Student: The target is the iron-sulfur cluster assembly protein CyaY from Thiomonas: MSDTLDDTRYLQIAEQAMAAIEAAADAADLDSKRDGSVLRLELDSGDQVIINLQQPTHQVWLASRAGAHHFVWSGSHWCDTRTGETLGAALHRVMQTLDAPSLDLPTL

The starting nanobody, numbered sequentially rather than by an antibody scheme, is: QLQLVESGGGLVQAGGSLRLSCTASGSAQMMGWFRQGPGKEREFVAYIIVYIDATTYADSVKGRFTISRDNAKNTLYLQMNSLKSEDTAVYYCAAISPGGYEFDVWGKGTRVTVSS

Computed backbone of the complex, before any changes:
């Protein structure tokens, strides 16, 4: 049986991550806006944290003025392609760097 | 290696407008403008996430400045309107290279002076 990730399975897993981030932002009283493949978190400072789907490469990308990171699905977590850091850990660190509320992301 | 060349700086009266340009020699994930005023630390102005064409602005420039990109010319712009004396600075174009994680490519800067 093949365990190759196809587009449908990628979108299912990636959409679960986006939904989790959106729910965590809502619980932290952050403004968020989903526009297609892009989720924007608007911080009180005026900064934004952007999470977007990259379907051609089956990745999830994270961007802010603190930097840019690319994540691939490991089978259990979204992991930074360079460092192996999980998406949840990366978001925690970025929010902390930008003096923003913590996001509760136990599954990321 | 990616190189960035700014142009368009100059002297302008308060309330006036100026457009900065930054030509890139190659691809970037993100491009942006930073500035350093006299006696100040370099501060963020605006950036664009190239691959989704998404923009972000510092609060001090929102509504007055517009960042944009011409993909065909590989050129980043900063349209600056309603200029104030506080906008006087050296403006730097910066980019995150395709393999980079932070703004790791910088231009030499272009000086903007806003006179009252």
């Amino acid at each position: 049986m093949s365990d190759t990730l196809d587009d449908t399975r990628y979108l299912q897993i990636a959409e679960q991550a986006m939904a989790a981030i959106e729910a965590a932002a809502d619980a932290a009283d952050l403004d968020s806006k989903r526009d297609g493949s892009v989720l924007r978190l608007e911080l009180d400072s005026g900064d934004q944290v952007i999470i977007n789907l990259q379907q051609p490469t089956h990745q999830v990308w994270l961007a802010s003025r603190a930097g840019a990171h690319h994540f691939v699905w490991s089978g259990s977590h979204w992991c930074d392609t360079r460092t192996g850091e999980t998406l949840g850990a990366a978001l925690h660190r970025v929010m902390q760097t930008l003096d923003a509320p913590s996001l509760d992301l136990p599954t990321l | 290696q990616l190189q960035l060349v700014e142009s368009g700086g100059g002297l302008v009266q308060a309330g006036g407008s100026l457009r900065l340009s930054c030509t890139a020699s190659g691809s970037a994930q993100m491009m942006g403008w930073f500035r350093q005023g006299p006696g100040k630390e370099r501060e963020f102005v605006a950036y664009i996430i190239v691959y989704i064409d998404a923009t972000t602005y510092a609060d001090s420039v929102k509504g007055r400045f517009t960042i944009s990109r011409d993909n065909a010319k590989n050129t980043l712009y900063l349209q600056m309107n309603s200029l104030k004396s506080e906008d006087t600075a050296v403006y730097y174009c910066a980019a995150i290279s395709p393999g980079g994680y932070e703004f790791d490519v910088w231009g030499k800067g272009t000086r903007v002076t806003v006179s009252s």

Where do they meet?

Tutor: On a face of target strands, including V38, Q48, I50, W61 and G67 to H70, bordered by loops carrying R65 and R82. The binder's F44 and Y47 lie against target R65, its Y51 against W61, and its Y101 pairs backbones with A68. Every structure and outcome here comes from a computational prediction assessed at the interface, not from measurement.

Student: What happens with the binder substitutions I49V and A54S?

Tutor: This candidate comes out far ahead in the prediction and becomes the parent sequence. The smaller V49 keeps target A63 but gives up I50. Where A54 only grazed target R40, the S54 hydroxyl makes a hydrogen bond. Binder Y47 also gains a bond to target D47 while leaving S64. The new polar contacts plausibly help, though neither substitution can be credited alone.

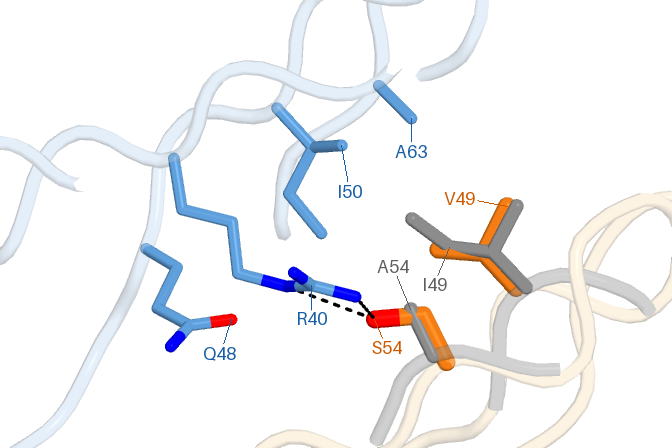
I49V and A54S near target R40, Q48, I50 and A63, with old side chains gray, new ones orange and target residues blue. Only one of the repeated predictions is pictured each time, with dashes for its possible hydrogen bonds; the text goes by what most predictions agree on, which may be fewer bonds.

Student: And I52R with I96L?

Tutor: Predicted affinity decreases sharply. In the parent sequence, I52 rests on target V38 and I96 on target G67. The candidate has no reliable placement, so its contacts are unknown, but a long, charged arginine seems a poor partner for valine.

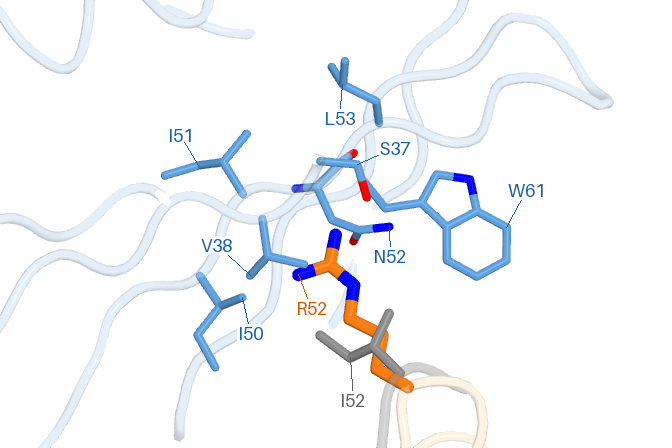
I52R overlaid on the parent's pose, near target V38, I50, N52 and W61.

Student: What about I52S and I96F at those positions?

Tutor: That pair also falls far behind, with its binding geometry uncertain. Serine may cover target V38 too little, or phenylalanine may crowd the backbone at target G67. Both isoleucines stay.

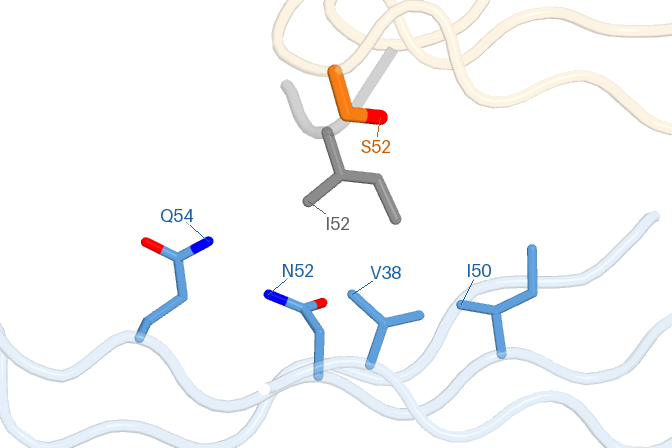
I52S overlaid on the parent's pose, near target V38, I50, N52 and Q54.

Student: How do T56Y and Y101E fare?

Tutor: The modelled interface deteriorates greatly. Binder T56 touched target D47 and Q48, hydrogen-bonding to the latter; Y56 shifts to G46 and D47 and bonds with D47 instead. Binder E101 retains the backbone pairing with target A68, but replaces tyrosine's hydrogen bond to D80 with a negative charge beside that aspartate. Repulsion is a likely contributor.

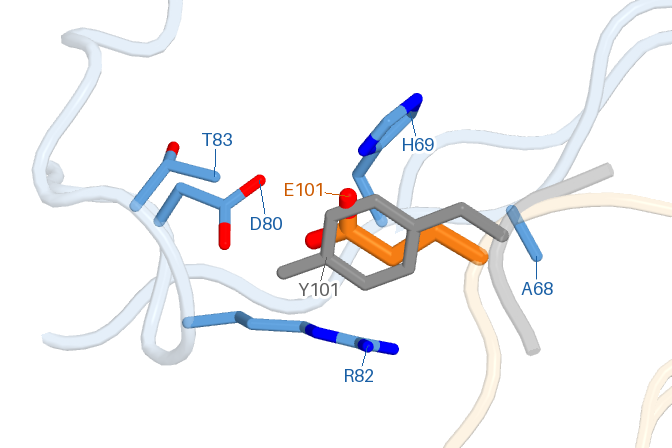
Y101E with target A68, H69, D80, R82 and T83.

Student: What does E102H do alone?

Tutor: It is predicted to be harmful. Either side chain only skims target A66 and G67, so the local contacts don't explain the result. Elsewhere, binder F34 loses touch with target R65, and binder D59 loses a hydrogen bond to the backbone of target G46.

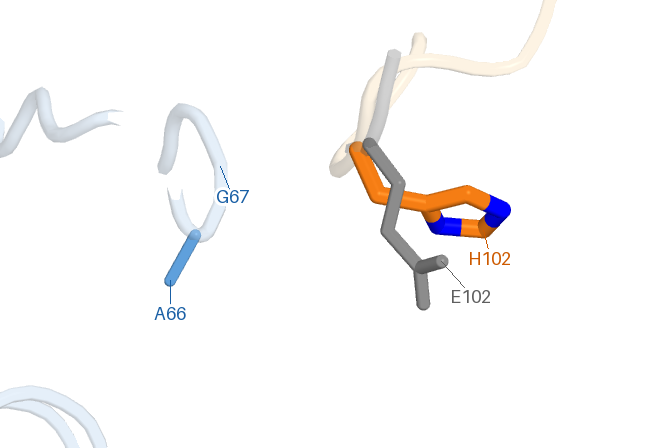
E102H beside target A66 and G67.

Student: Suppose A28T, S54A and T56Y are combined.

Tutor: The candidate lands far behind in the prediction and cannot be positioned with confidence. Binder A28 had no lasting contact, but the other two substitutions replace the small hydroxyl residues that bonded to target R40 and Q48, which may be the cost.

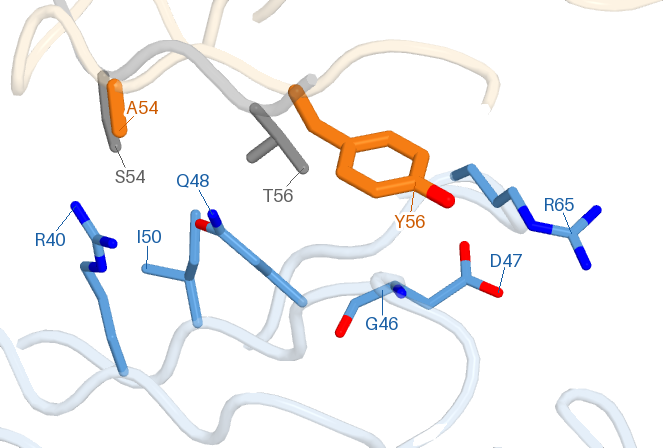
T56Y and S54A among target R40, G46, D47 and Q48.

Student: And Y47P, V49I and F103D?

Tutor: Predicted affinity decreases steeply, and no dependable arrangement emerges. In the parent sequence, Y47 and F103 both lean on target R65, while V49 meets A63. Proline cannot reproduce tyrosine's hydrogen bonds and may distort the binder's strand. Aspartate might look attractive near arginine, but this combination strips two aromatic surfaces from it.

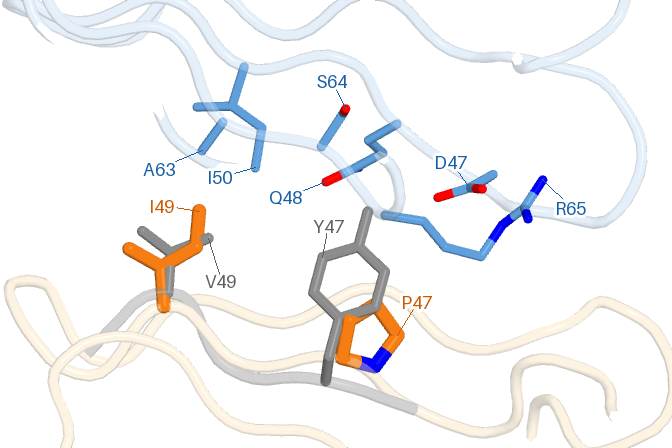
Y47P and V49I overlaid on the parent's pose, near target D47, Q48, A63 and R65.

Student: What comes of Y51F, T56Y and S97T?

Tutor: Together they are predicted to be very harmful. Binder Y51 lay against target W61, T56 bonded to target Q48, and S97 had no consistent partner. The new contacts are unresolved, so the missing hydroxyl at 51 and the extra bulk at 56 are only suspects.

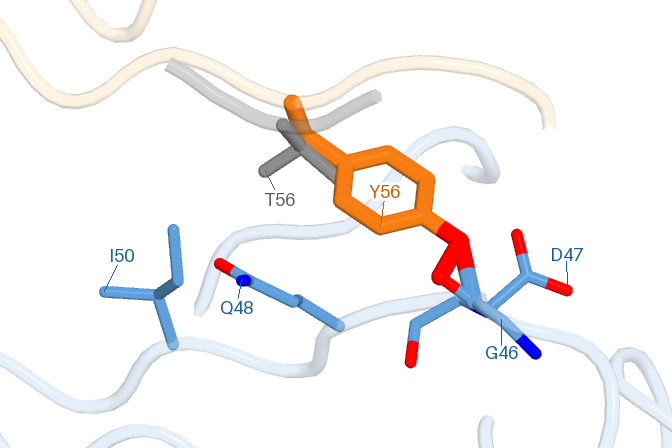
T56Y beside target G46, D47, Q48 and I50.

Student: How about Y51V, I96L and F103N?

Tutor: This candidate comes out far behind as well, without a trustworthy placement. The original residues covered target W61, G67 and R65, respectively. Exchanging two rings for smaller side chains probably sacrifices packing, and leucine, though the same size as isoleucine, branches differently.

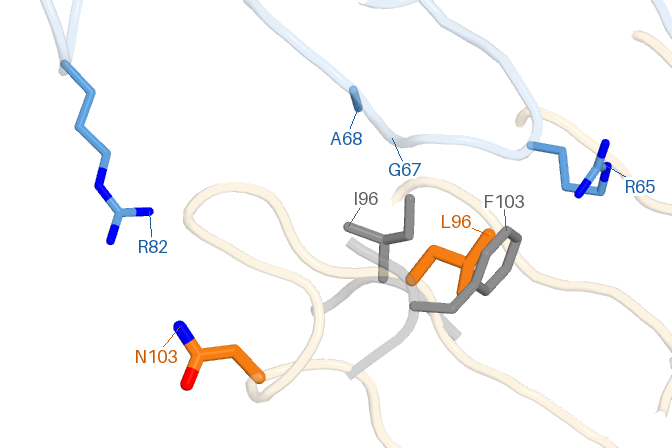
I96L and F103N overlaid on the parent's pose, near target R65, G67, A68 and R82.

Student: What does Y47N do by itself?

Tutor: It causes a large decrease in predicted affinity. Binder Y47 hydrogen-bonded to target D47 and the Q48 backbone while lying against R65; with asparagine, the model finds no convincing way to seat the binder. Since this substitution stands alone, it suggests that a polar group is insufficient here without tyrosine's reach and ring.

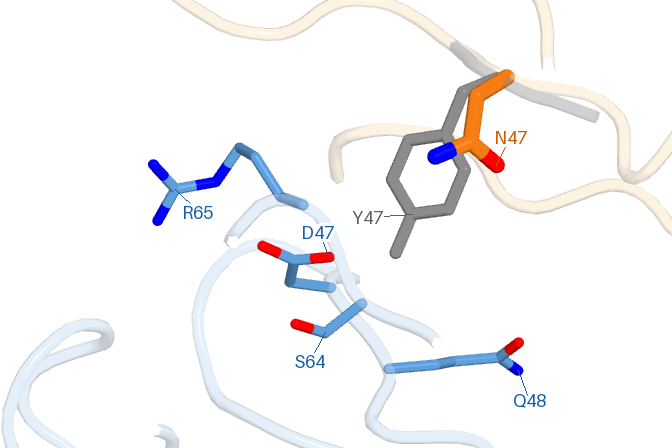
Y47N overlaid on the parent's pose, near target D47, Q48, S64 and R65.

Student: And I52V, P98W and G99D?

Tutor: The modelled interface improves, and all three enter the parent sequence. Binder V52 keeps target V38 and adds N52. Whereas P98 had no regular contact, W98 settles against target W61, plausibly burying more aromatic surface. D99 bonds to target R82 through its backbone, as glycine did, so there is no basis for claiming a salt bridge. Some contacts go, including the bond from binder T56 to target Q48, and the net gain belongs to the trio.

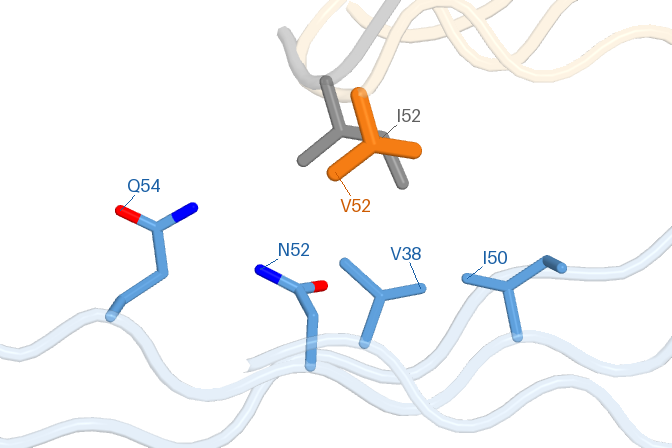
I52V with target V38, I50, N52 and Q54.

Student: From there, what about V52Y and Y101N?

Tutor: They are predicted to be strongly harmful, leaving the binder's position in doubt. Tyrosine may be too large where valine met target V38 and N52. Asparagine may be too short to span target H69, R82 and T83 as Y101 did.

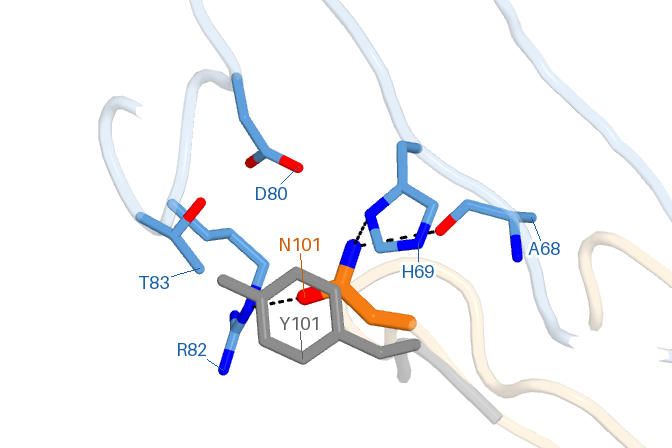
Y101N with target A68, H69, D80, R82 and T83.

Student: What follows from V52I, T56Y and W98P?

Tutor: The candidate trails far behind in the prediction, and its contacts cannot be read reliably. It undoes two recent substitutions, removing the tryptophan that met target W61, and puts a large ring where threonine fitted against target D47 and Q48. T56Y recurs in poor candidates, although always with other changes.

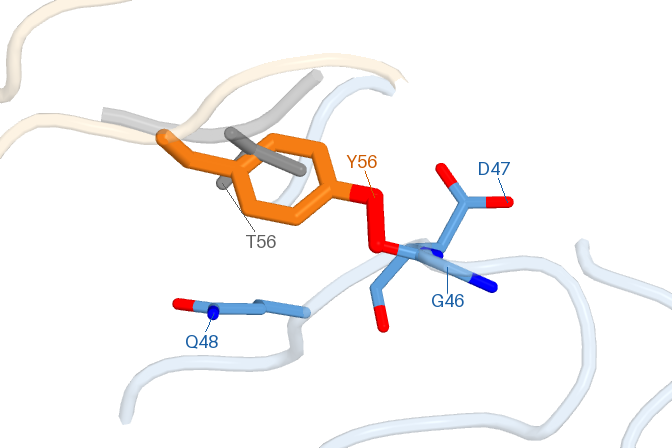
T56Y beside target G46, D47 and Q48.

Student: And Y47N paired with I96V?

Tutor: The modelled interface deteriorates severely. Binder N47 merely brushes target S64 and R65, without tyrosine's hydrogen bonds to target D47 and the backbones of Q48 and R65. Binder V96 hardly reaches target A68, where isoleucine covered both G67 and A68. Both replacements appear too short, and new contacts from binder M30 and S54 do not compensate.

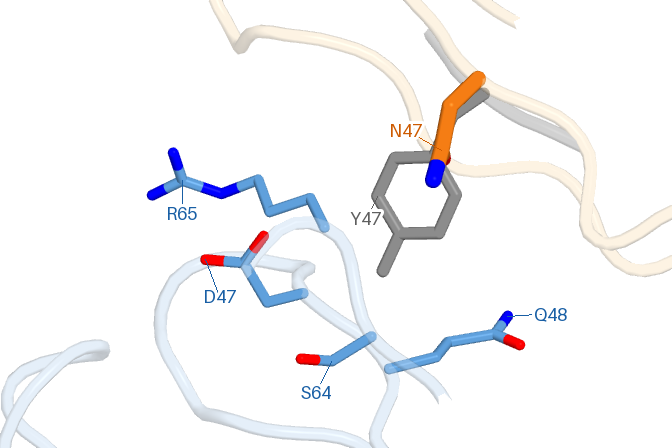
Y47N with target D47, Q48, S64 and R65.

Student: How do Y51F, I96T and D99E compare?

Tutor: Predicted affinity decreases greatly, with no credible geometry to inspect. Threonine is smaller and more polar than the isoleucine on target G67 and A68, and phenylalanine drops a hydroxyl from the ring beside target W61. Binder D99 reached target R82 through its backbone, so a longer side chain offers no obvious benefit.

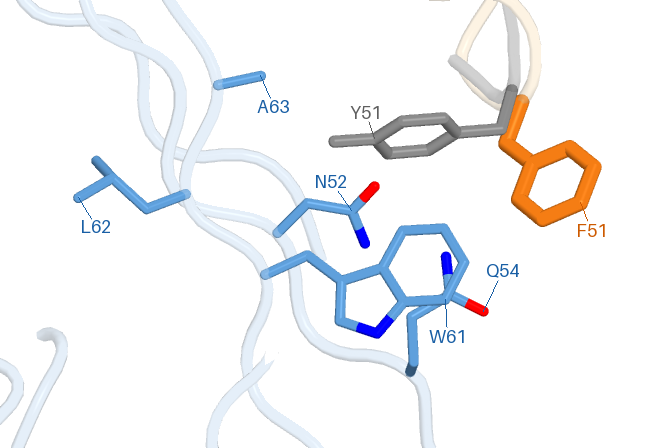
Y51F near target N52, Q54, W61 and A63.

Student: What does Y101Q do alone?

Tutor: Predicted affinity increases, and Q101 joins the parent sequence. It keeps the backbone pairing with target A68 and the packing on H69 and R82, giving up T83 but making a hydrogen bond to D80 that tyrosine lacked in its immediate parent. Binder T56 also regains its bond to target Q48, while binder Y47 loses its bond to target D47. Glutamine is shaped like glutamate but is neutral and can donate a hydrogen bond, and it reaches farther than asparagine. That may distinguish the three, although the other two came with additional substitutions.

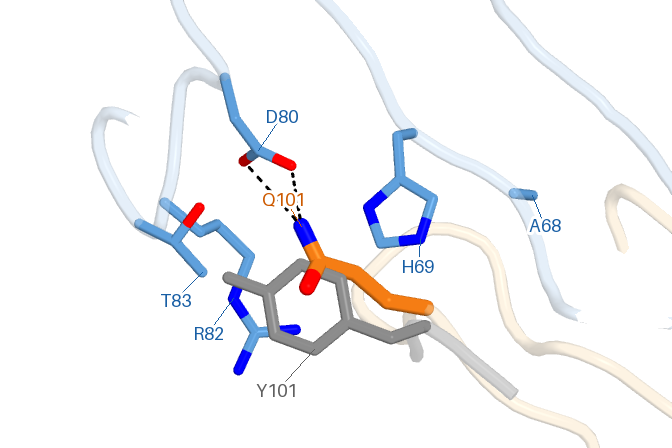
Y101Q with target A68, H69, D80, R82 and T83.

Student: What about Y51L, S54Y and D99E?

Tutor: This set is predicted to be highly harmful. Binder L51 holds on to target W61 but loses N52. Y54 trades serine's hydrogen bond to target R40 for packing on V38, R40 and I50, and E99 preserves the backbone bond to target R82. The added packing apparently cannot make up for what is lost.

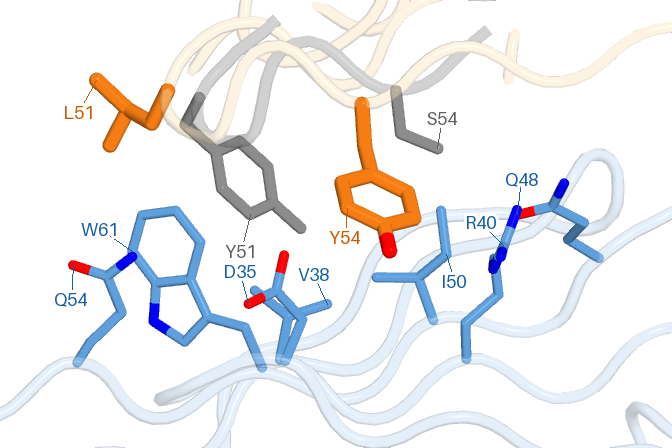
S54Y and Y51L among target V38, R40, I50 and W61.

Student: And Y47G, V49L and Y51R?

Tutor: The candidate comes out far behind in the prediction. Glycine at binder position 47 keeps none of tyrosine's steady contacts with target Q48, S64 and R65. L49 adds target I50 to A63, while R51 stays on target W61 but leaves N52. Given Y47N, losing that tyrosine is probably a substantial part of the damage.

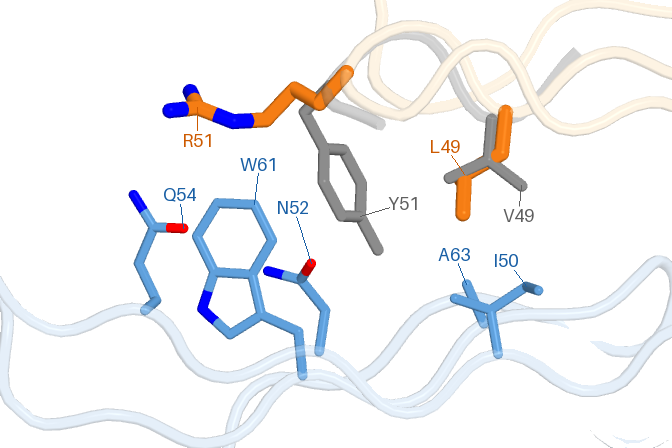
Y51R and V49L near target I50, N52, W61 and A63.

Student: Which candidate ranks highest overall?

Tutor: The one carrying I49V, I52V, A54S, P98W, G99D and Y101Q. It is far ahead of the start in the prediction, with a confidently modelled interface. Its sequence is: QLQLVESGGGLVQAGGSLRLSCTASGSAQMMGWFRQGPGKEREFVAYIVVYVDSTTYADSVKGRFTISRDNAKNTLYLQMNSLKSEDTAVYYCAAISWDGQEFDVWGKGTRVTVSS

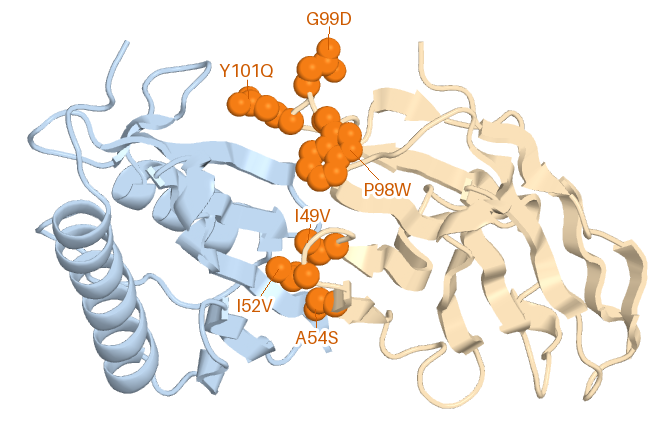
The final complex, with the target pale blue, the binder pale orange and side chains that differ from the start as orange spheres.

Student: So what does this target want from a binder?

Tutor: The predictions favor aromatic cover for target R65 and W61. The clearest case is binder Y47, which lies against R65, as F44 does, and hydrogen-bonds to the target backbone. Binder Y51 and W98 share W61. Between and beside these, the favored side chains are branched and hydrophobic: V49 on target A63, V52 on target V38 and N52, and I96 on target G67 and A68.

For the polar contacts, the predictions favor neutral hydrogen-bonding partners: binder S54 for target R40, T56 for Q48, Q29 for H70, and Q101 for D80. Backbone bonds from binder positions 55, 99 and 101 to target Q48, R82 and A68, respectively, complete the interface.

They argue against shortening binder Y47 and, less strongly, against histidine at 102. With less certainty, because these substitutions came in groups, they also disfavor a negative charge facing target D80, bulky residues at binder positions 52, 54 and 56, and replacing Y51 or I96.